The target is a DUF397 domain-containing protein from Streptosporangiaceae.

Target sequence: MVQPTFTGVAWHSHCNGGNCVEVAYQDGWVGVRDGKDGGTGPMLTFTTDEWDAFVQGVKDGRFDRA

Starting nanobody, numbered sequentially along its chain: EVQLVESGGGLVQPGRSLTLSCAASGFTVSDALMGWYRQAPGKQRELVAAIIDRETMYADSVKGRFTISRDNAKNSIYLQMNSLRPEDTALYYCAALARAGGGWGVYWGQGTQVTVSS

Structure prediction before any mutation:
């Protein structure tokens, strides 16, 4: 599998308590980056399978912390 | 505040092994998506390995040679790199998608250089 460049894609912002994380999808990959400086920093990349596992874990409360 | 501190990089000969470490503070590594990324000159930063909950994933180029692990007691992750090749030469970053202070954020370490050369 080849990681894409995420060039020309739409980034979707998800903010919680003033912290913003931007997410994009390309070619079976998910890019996740810090939204605070206009999204110019490096991005985390995952396959969609791994991202779905993370999202399911969040929905199940596995990553809940006070 | 969140910090990720990598260590263990160096100059090694092809075929040898190295272990990278990443110590985290400001969040609990078992509550985060943790990963190792690398960036060689002129290339984009790319996924090497990630660990979330009990699941691990690896880039195809490192499968069978690299192993990511987590030590919850030390709040750290590791990358065991075996059978190193010159094409593994890069700056290796520890990274996290983690909850600190009520919201999810993206965090990066400073990077540790791995150079594989004769």
């Amino acid at each position: 599998m080849v990681q894409p460049t995420f060039t020309g894609v739409a980034w979707h912002s998800h903010c919680n308590g003033g912290n913003c994380v931007e997410v994009a999808y390309q070619d079976g990959w998910v890019g996740v980056r810090d939204g605070k400086d206009g999204g110019t920093g490096p991005m985390l990349t995952f396959t969609t399978d791994e991202w779905d596992a993370f999202v399911q874990g969040v929905k199940d409360g596995r990553f809940d912390r006070a | 505040e969140v910090q990720l501190v990598e260590s263990g990089g160096g100059l090694v000969q092809p075929g040898r092994s190295l272990t990278l470490s990443c110590a985290a503070s400001g969040f609990t590594v078992s509550d985060a998506l943790m990963g190792w990324y690398r960036q060689a000159p002129g290339k984009q930063r790319e996924l090497v390995a990630a660990i979330i909950d009990r699941e691990t994933m690896y880039a195809d180029s490192v499968k069978g040679r690299f192993t990511i692990s987590r030590d919850n007691a030390k709040n750290s992750i590791y990358l065991q790199m075996n059978s190193l090749r010159p094409e593994d030469t890069a700056l290796y970053y520890c990274a996290a998608l983690a909850r600190a202070g009520g919201g999810w954020g993206v965090y990066w370490g400073q990077g540790t250089q791995v150079t594989v050369s004769s």

All structures and binding outcomes here are computed predictions, not measurements.

Do A32F, L33V and G105Y strengthen the binder's hold? Its L33, in CDR1, rests against target F46 and F54, while A32 grazes target F63 and G105 grazes target V21.

Result: No, predicted binding gets far weaker. No reliable pose emerges. Valine may be too short to reach the two rings, though either added aromatic could also be responsible.

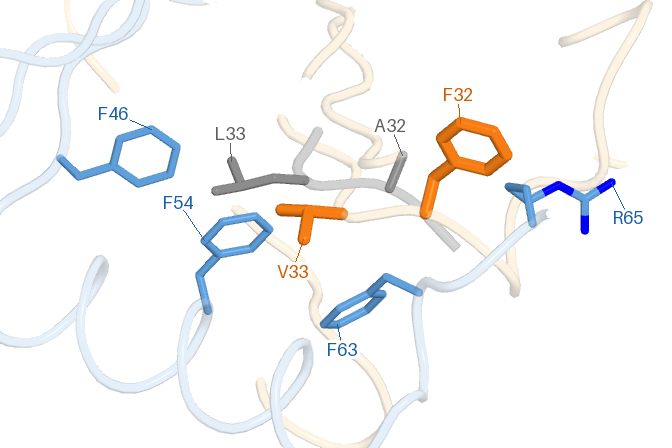
L33V and A32F near target F46, F54 and F63, with old side chains gray, new ones orange and target residues blue. Throughout, dashed lines are the polar contacts of just the one model drawn; the description keeps to bonds found in a majority of the models.

How should S30N, A96L and L97N compare with the incumbent, the best design so far? Binder L97, in CDR3, contacts target V32, W51 and F54; S30 brushes target F63, and A96 target L44.

Result: Likely much impaired. The mutant cannot be placed confidently, plausibly because polar asparagine suits that hydrophobic patch poorly.

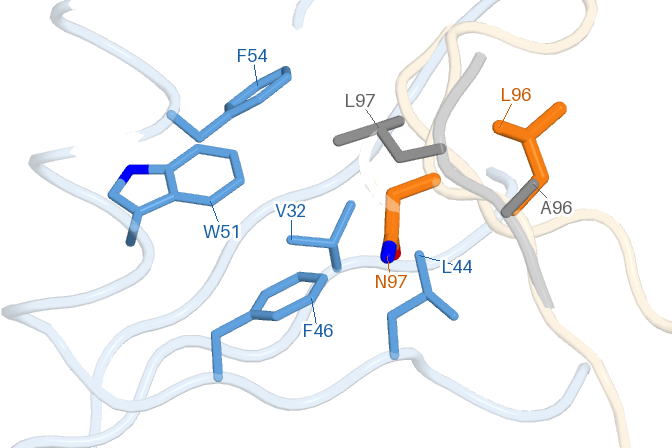
L97N and A96L overlaid on the earlier pose, near target V32, L44, W51 and F54.

Suppose D31N and L97I are introduced: what happens to binding? Binder D31 lies against target R65, and L97 against target V32, W51 and F54.

Result: It probably weakens sharply. Both changes look conservative, yet the pose becomes uncertain. Isoleucine branches nearer the backbone and may fit badly, although losing aspartate's charge could also matter.

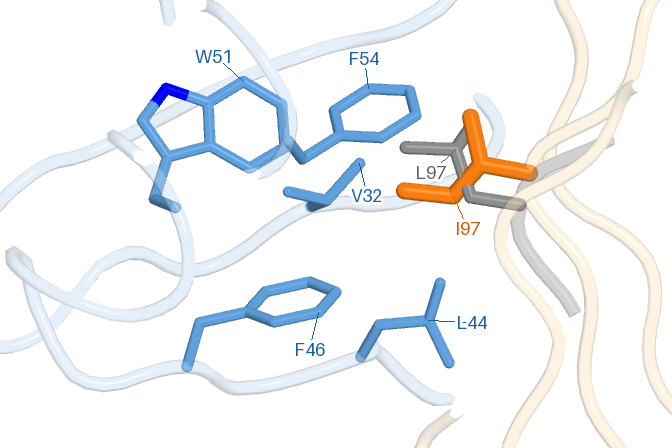
L97I among target V32, W51 and F54.

Do L33Y, I52E and A59S help, hurt or make no difference? Binder L33 meets target F46 and F54, I52 in CDR2 meets target F54 and F63, and A59 has no lasting contact.

Result: They are predicted to hurt badly. No dependable pose is found. Burying glutamate against phenylalanines is probably costly, and tyrosine may crowd the same patch.

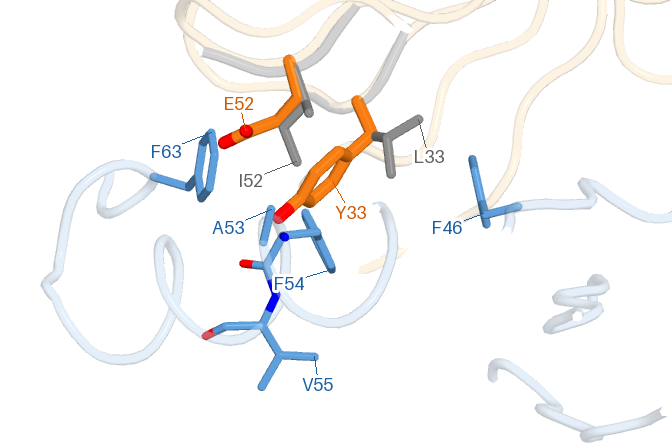
L33Y and I52E overlaid on the earlier pose, near target F46, F54 and F63.

Do L33I, A95D and G103A tighten the grip? Binder L33 sits on target F46 and F54; A95 skims target L44, and G103 target N16 and N19.

Result: No, modelled binding is far weaker. The binder's placement is unresolved. A charge beside the target's oily L44 is one possible cause.

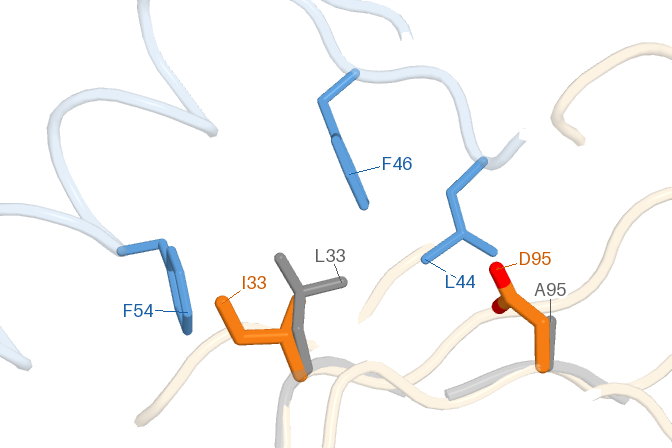
L33I and A95D overlaid on the earlier pose, near target L44, F46 and F54.

What is expected from A59S and R99F? Binder A59 has no steady partner, and R99 in CDR3 only brushes target F63 and D64.

Result: Binding is likely comparable to the incumbent's, and neither change is kept. Neither new residue makes lasting contact, which may explain the indifference.

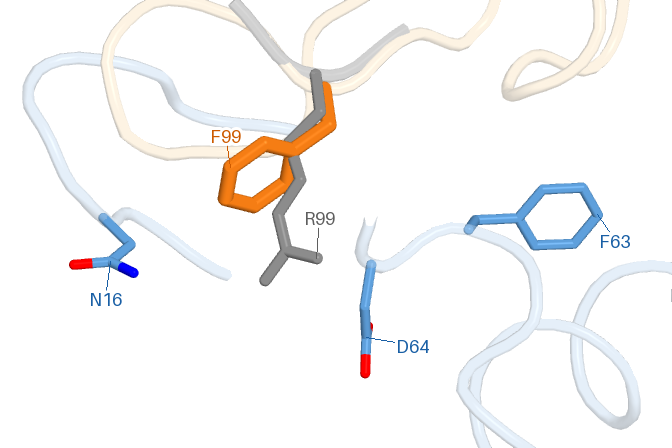
R99F near target N16, F63 and D64.

Suppose the binder takes S30V and D53G: what follows? Its S30 grazes target F63, while D53 in CDR2 forms a salt bridge with target R62.

Result: Binding probably weakens. The pose is uncertain, but glycine cannot form that salt bridge, a plausible source of the loss.

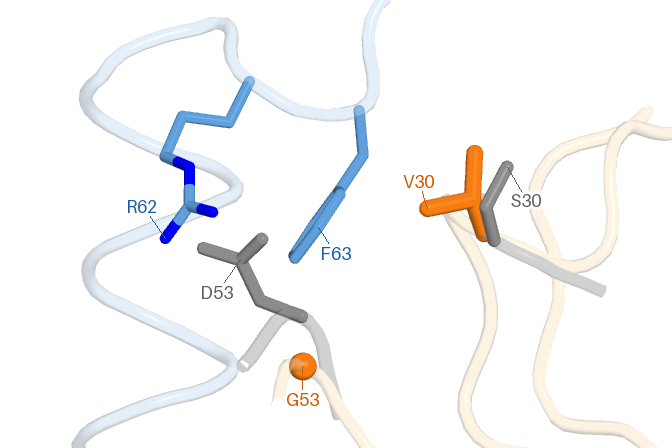
D53G and S30V near target R62 and F63.

Are A100S and G102S helpful, harmful or neutral? In CDR3, A100 skims target N19, and the backbone of G102 hydrogen-bonds to target N16.

Result: Neutral in the prediction, so the starting design stays. Both contacts survive, presumably because they depend little on these side chains.

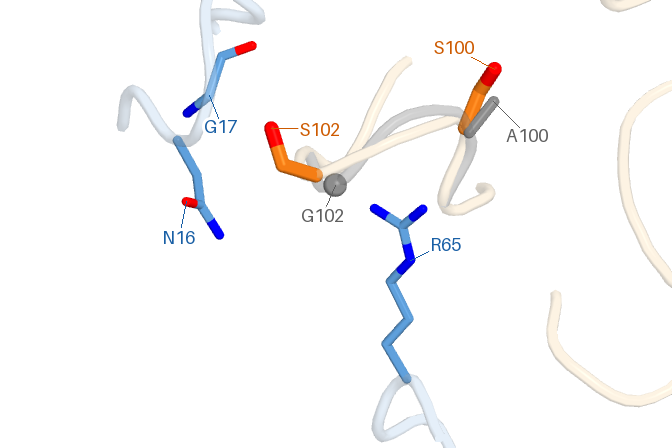
G102S and A100S near target N16 and G17.

Do L33H, M57F and R99L strengthen binding? Binder L33 touches target F46 and F54, M57 in CDR2 touches target F46 and E50, and R99 grazes target F63 and D64.

Result: Yes, predicted binding strengthens, and this mutant becomes the incumbent. H33 keeps both aromatic contacts and also touches and hydrogen-bonds to target E50. F57 lies along the target helix at D49, E50 and A53, and L99 settles on target F63. Binder A50 gains target E50, while L47 loses target W29 and L97 loses target W51. Histidine seems suited to a boundary between aromatic and acidic residues, though the three changes share the credit.

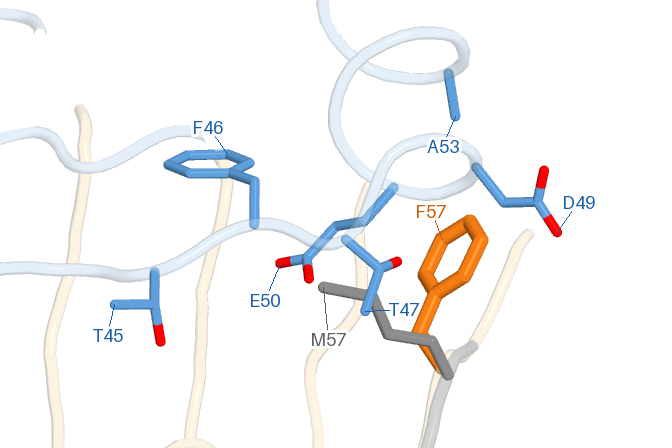
M57F near target F46, D49, E50 and A53.

How should H33L and F57D fare against this incumbent? Binder H33 contacts target F46 and F54 and bonds to E50, while F57 covers target D49, E50 and A53.

Result: Likely impaired. L33 keeps the rings but loses the hydrogen bond. D57 bonds to target T47 and, through backbone, E50, but sits near E50's like charge. Binder L47 and L97 recover packing as L99 leaves target F63. Repulsion and the missing bond probably outweigh the gains.

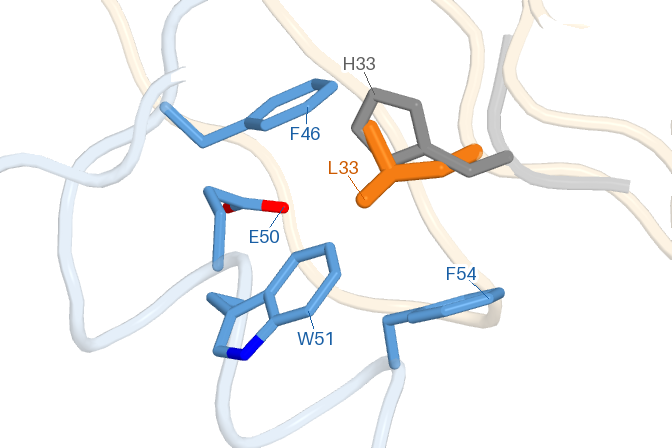
H33L near target F46, E50 and F54.

Suppose F57R and G102A are made: how does binding respond? Binder F57 rests on target D49, E50 and A53, and G102 now only grazes target N16.

Result: Probably little change, and the incumbent stays. R57 forms a salt bridge with target E50, touches T47 and bonds to the T45 backbone; A102 meets target G17. Binder H33, however, loses packing on target E50 and F54, so gains and losses may cancel.

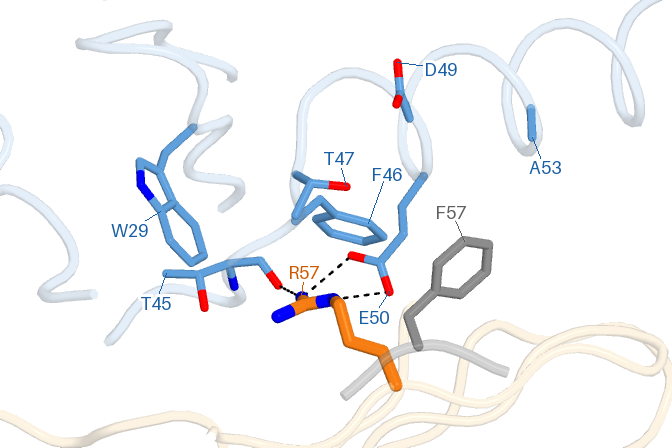
F57R near target T45, T47 and E50.

How do I52L and V106T rate: helpful, harmful or neutral? Binder I52 contacts target F54 and F63, and V106 in CDR3 contacts target V32, R33, D34 and L44.

Result: Very harmful, by prediction. No trustworthy pose remains. Threonine puts a hydroxyl against partly hydrophobic strands, and leucine reshapes an aromatic contact; either could spoil the fit.

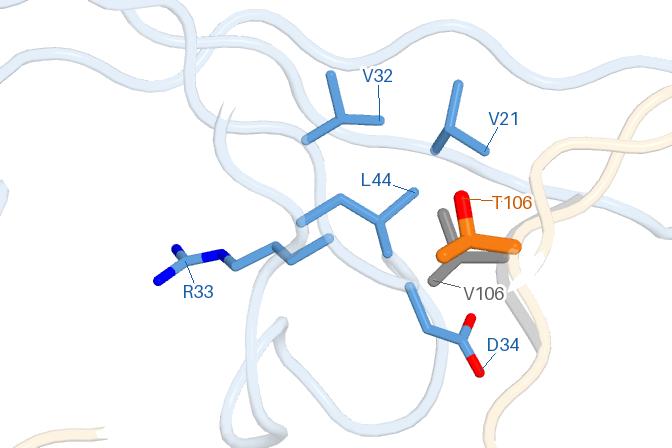
V106T overlaid on the earlier pose, near target V32, R33, D34 and L44.

Do L99I, G101Y and G105A improve the hold? Binder L99 rests on target F63; G101 brushes target G17 and N19, and G105 target N19 and V21.

Result: No, predicted binding stays roughly level, and nothing is carried forward. I99 loosens on target F63 and Y101 remains peripheral, while A105 meets target N19 and L47 regains target W29. These small shifts appear to balance.

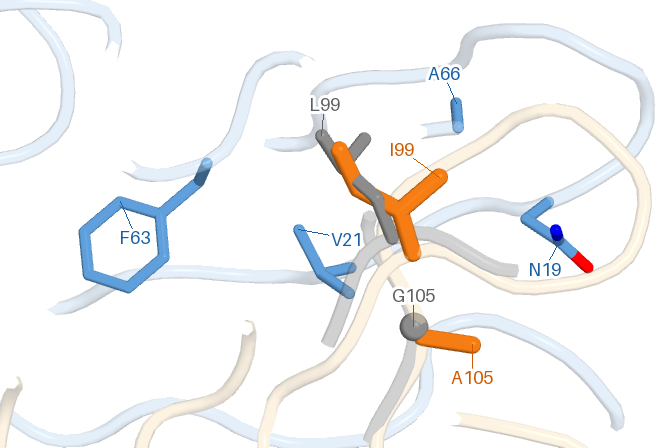
L99I and G105A near target N19, V21 and F63.

What is the outlook for D53Y, L99M and V106I? Binder D53 pairs with target R62, L99 touches target F63, and V106 touches target V32, R33, D34 and L44.

Result: Binding is likely impaired. Y53 hydrogen-bonds to target R62 without pairing charges, M99 only skims target F63 and R65, and I106 loses target D34. Backbone bonds from binder A100 and G103 to target N19 also disappear. The lost salt bridge may contribute, as with D53G.

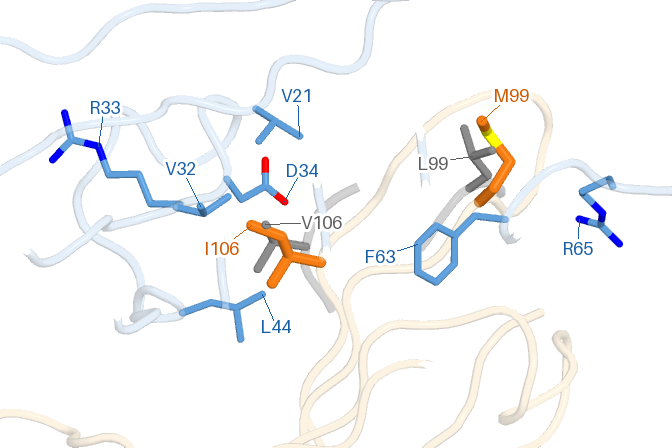
V106I and L99M near target V32, D34, L44 and F63.

Suppose L99K and G105F are introduced: what happens? Binder L99 leans on target F63, while G105 lightly touches target N19 and V21.

Result: Binding probably weakens greatly. Without a credible pose the cause is unclear, but lysine may be a poor substitute for leucine against an aromatic ring.

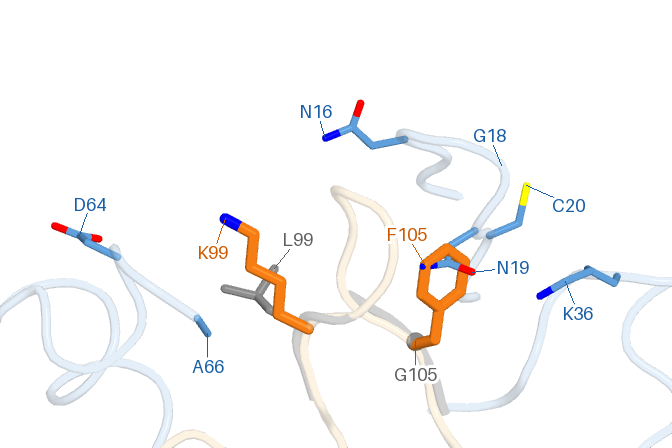
G105F and L99K overlaid on the earlier pose, near target N16, N19 and D64.

Do H33L, D53S and F57H help, hurt or do neither? Binder H33 bonds to target E50, D53 pairs with target R62, and F57 covers target D49, E50 and A53.

Result: They are expected to hurt severely. L33 retains only target F46 and F54, S53 scarcely reaches target R62, and H57 shifts to target T47 and E50. Losing the hydrogen bond and salt bridge together probably outweighs packing regained by binder L47 and L97.

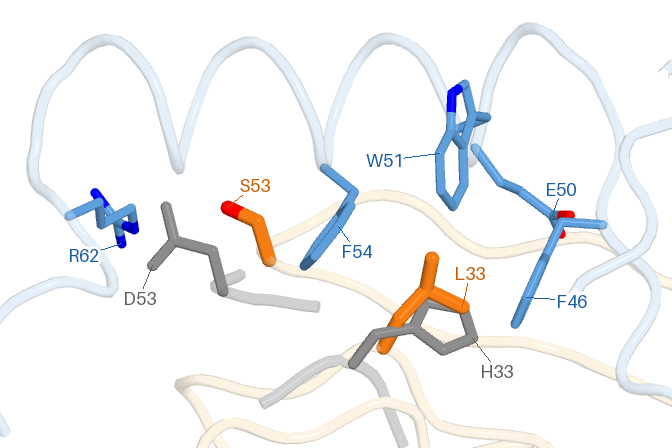
H33L and D53S near target F46, E50, F54 and R62.

Do I52L, F57K and V106L strengthen the interaction? Binder I52 meets target F54 and F63, F57 lies on the target helix, and V106 meets target V32, R33, D34 and L44.

Result: No, computed binding is far weaker, with no settled pose. Both mutants containing I52L fare badly, but both also alter V106, so the two positions cannot be separated.

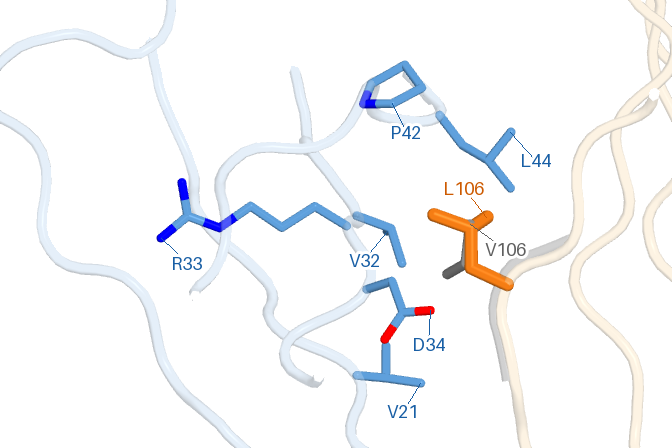
V106L near target V32, R33, D34 and L44.

How should D31V and G105F compare with the incumbent? Binder D31 now only brushes target R62 and F63, and G105 target N19 and V21.

Result: Likely much improved, and this mutant becomes the incumbent. V31 nestles against target R65, and F105 against target N19. Binder L47, I52 and L97 gain target W29, A53 and V32 respectively, although H33 packs less on target E50, and A100 and G103 lose their backbone bonds to target N19. Turning glancing contacts into close packing may explain the gain. G105F is evidently tolerable here, which casts suspicion on L99K in their earlier pairing.

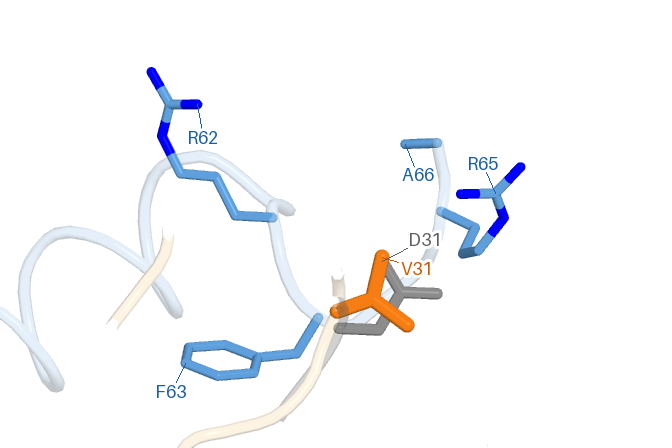
D31V near target R62, F63 and R65.

Suppose F57S, L99V and W104L are made: what becomes of binding? Binder F57 covers the target helix, L99 touches target F63, and W104 in CDR3 spans target V21, F54, V58 and F63.

Result: It probably weakens sharply. L104 keeps its backbone bond to target N19 but no longer reaches V58 or F63. S57 trades helix packing for a hydrogen bond to target E50, and H33 loses its own. V99 touches target F54 and F63, apparently too little to replace two large aromatic side chains.

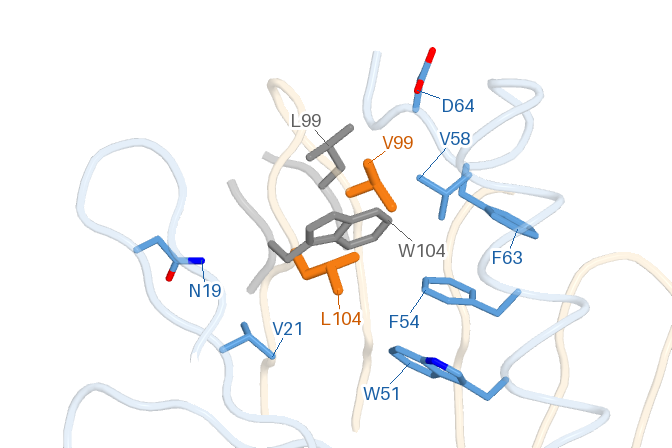
W104L and L99V near target V21, F54, V58 and F63.

The best design overall carries D31V, L33H, M57F, R99L and G105F. It is predicted to bind far better than the start, with moderate confidence in its modelled interface.

Final sequence: EVQLVESGGGLVQPGRSLTLSCAASGFTVSVAHMGWYRQAPGKQRELVAAIIDRETFYADSVKGRFTISRDNAKNSIYLQMNSLRPEDTALYYCAALALAGGGWFVYWGQGTQVTVSS

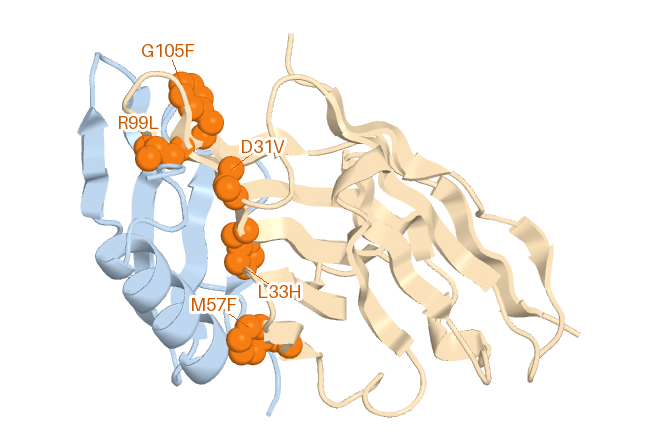
The final complex, with the target pale blue, the binder pale orange and side chains that differ from the start as orange spheres.

The predictions favor a binder that covers the target's F46, F54 and F63 with well-fitted hydrophobic side chains: isoleucine at binder position 52, leucine at 97 and 99, and tryptophan at 104. Binder V106 and framework Y37 and W108 cover target L44, while framework Q44, R45 and L47 hydrogen-bond to target Q3.

Around this core, they favor histidine at binder position 33 to bond with target E50, aspartate at 53 to pair with target R62, and phenylalanine at 57 along the helix, where arginine also appears workable. Valine at 31 and phenylalanine at 105 are favored as a pair, while binder positions 59 and 100 to 102 accept the changes tried without evident benefit.

They disfavor charged or polar groups against the hydrophobic patches, an acid beside target E50, loss of the salt bridge to target R62, and shrinking binder F57 and W104 together. Even conservative changes at binder positions 52, 97 and 106 deserve caution, though each comes alongside other changes and its individual cost is an inference.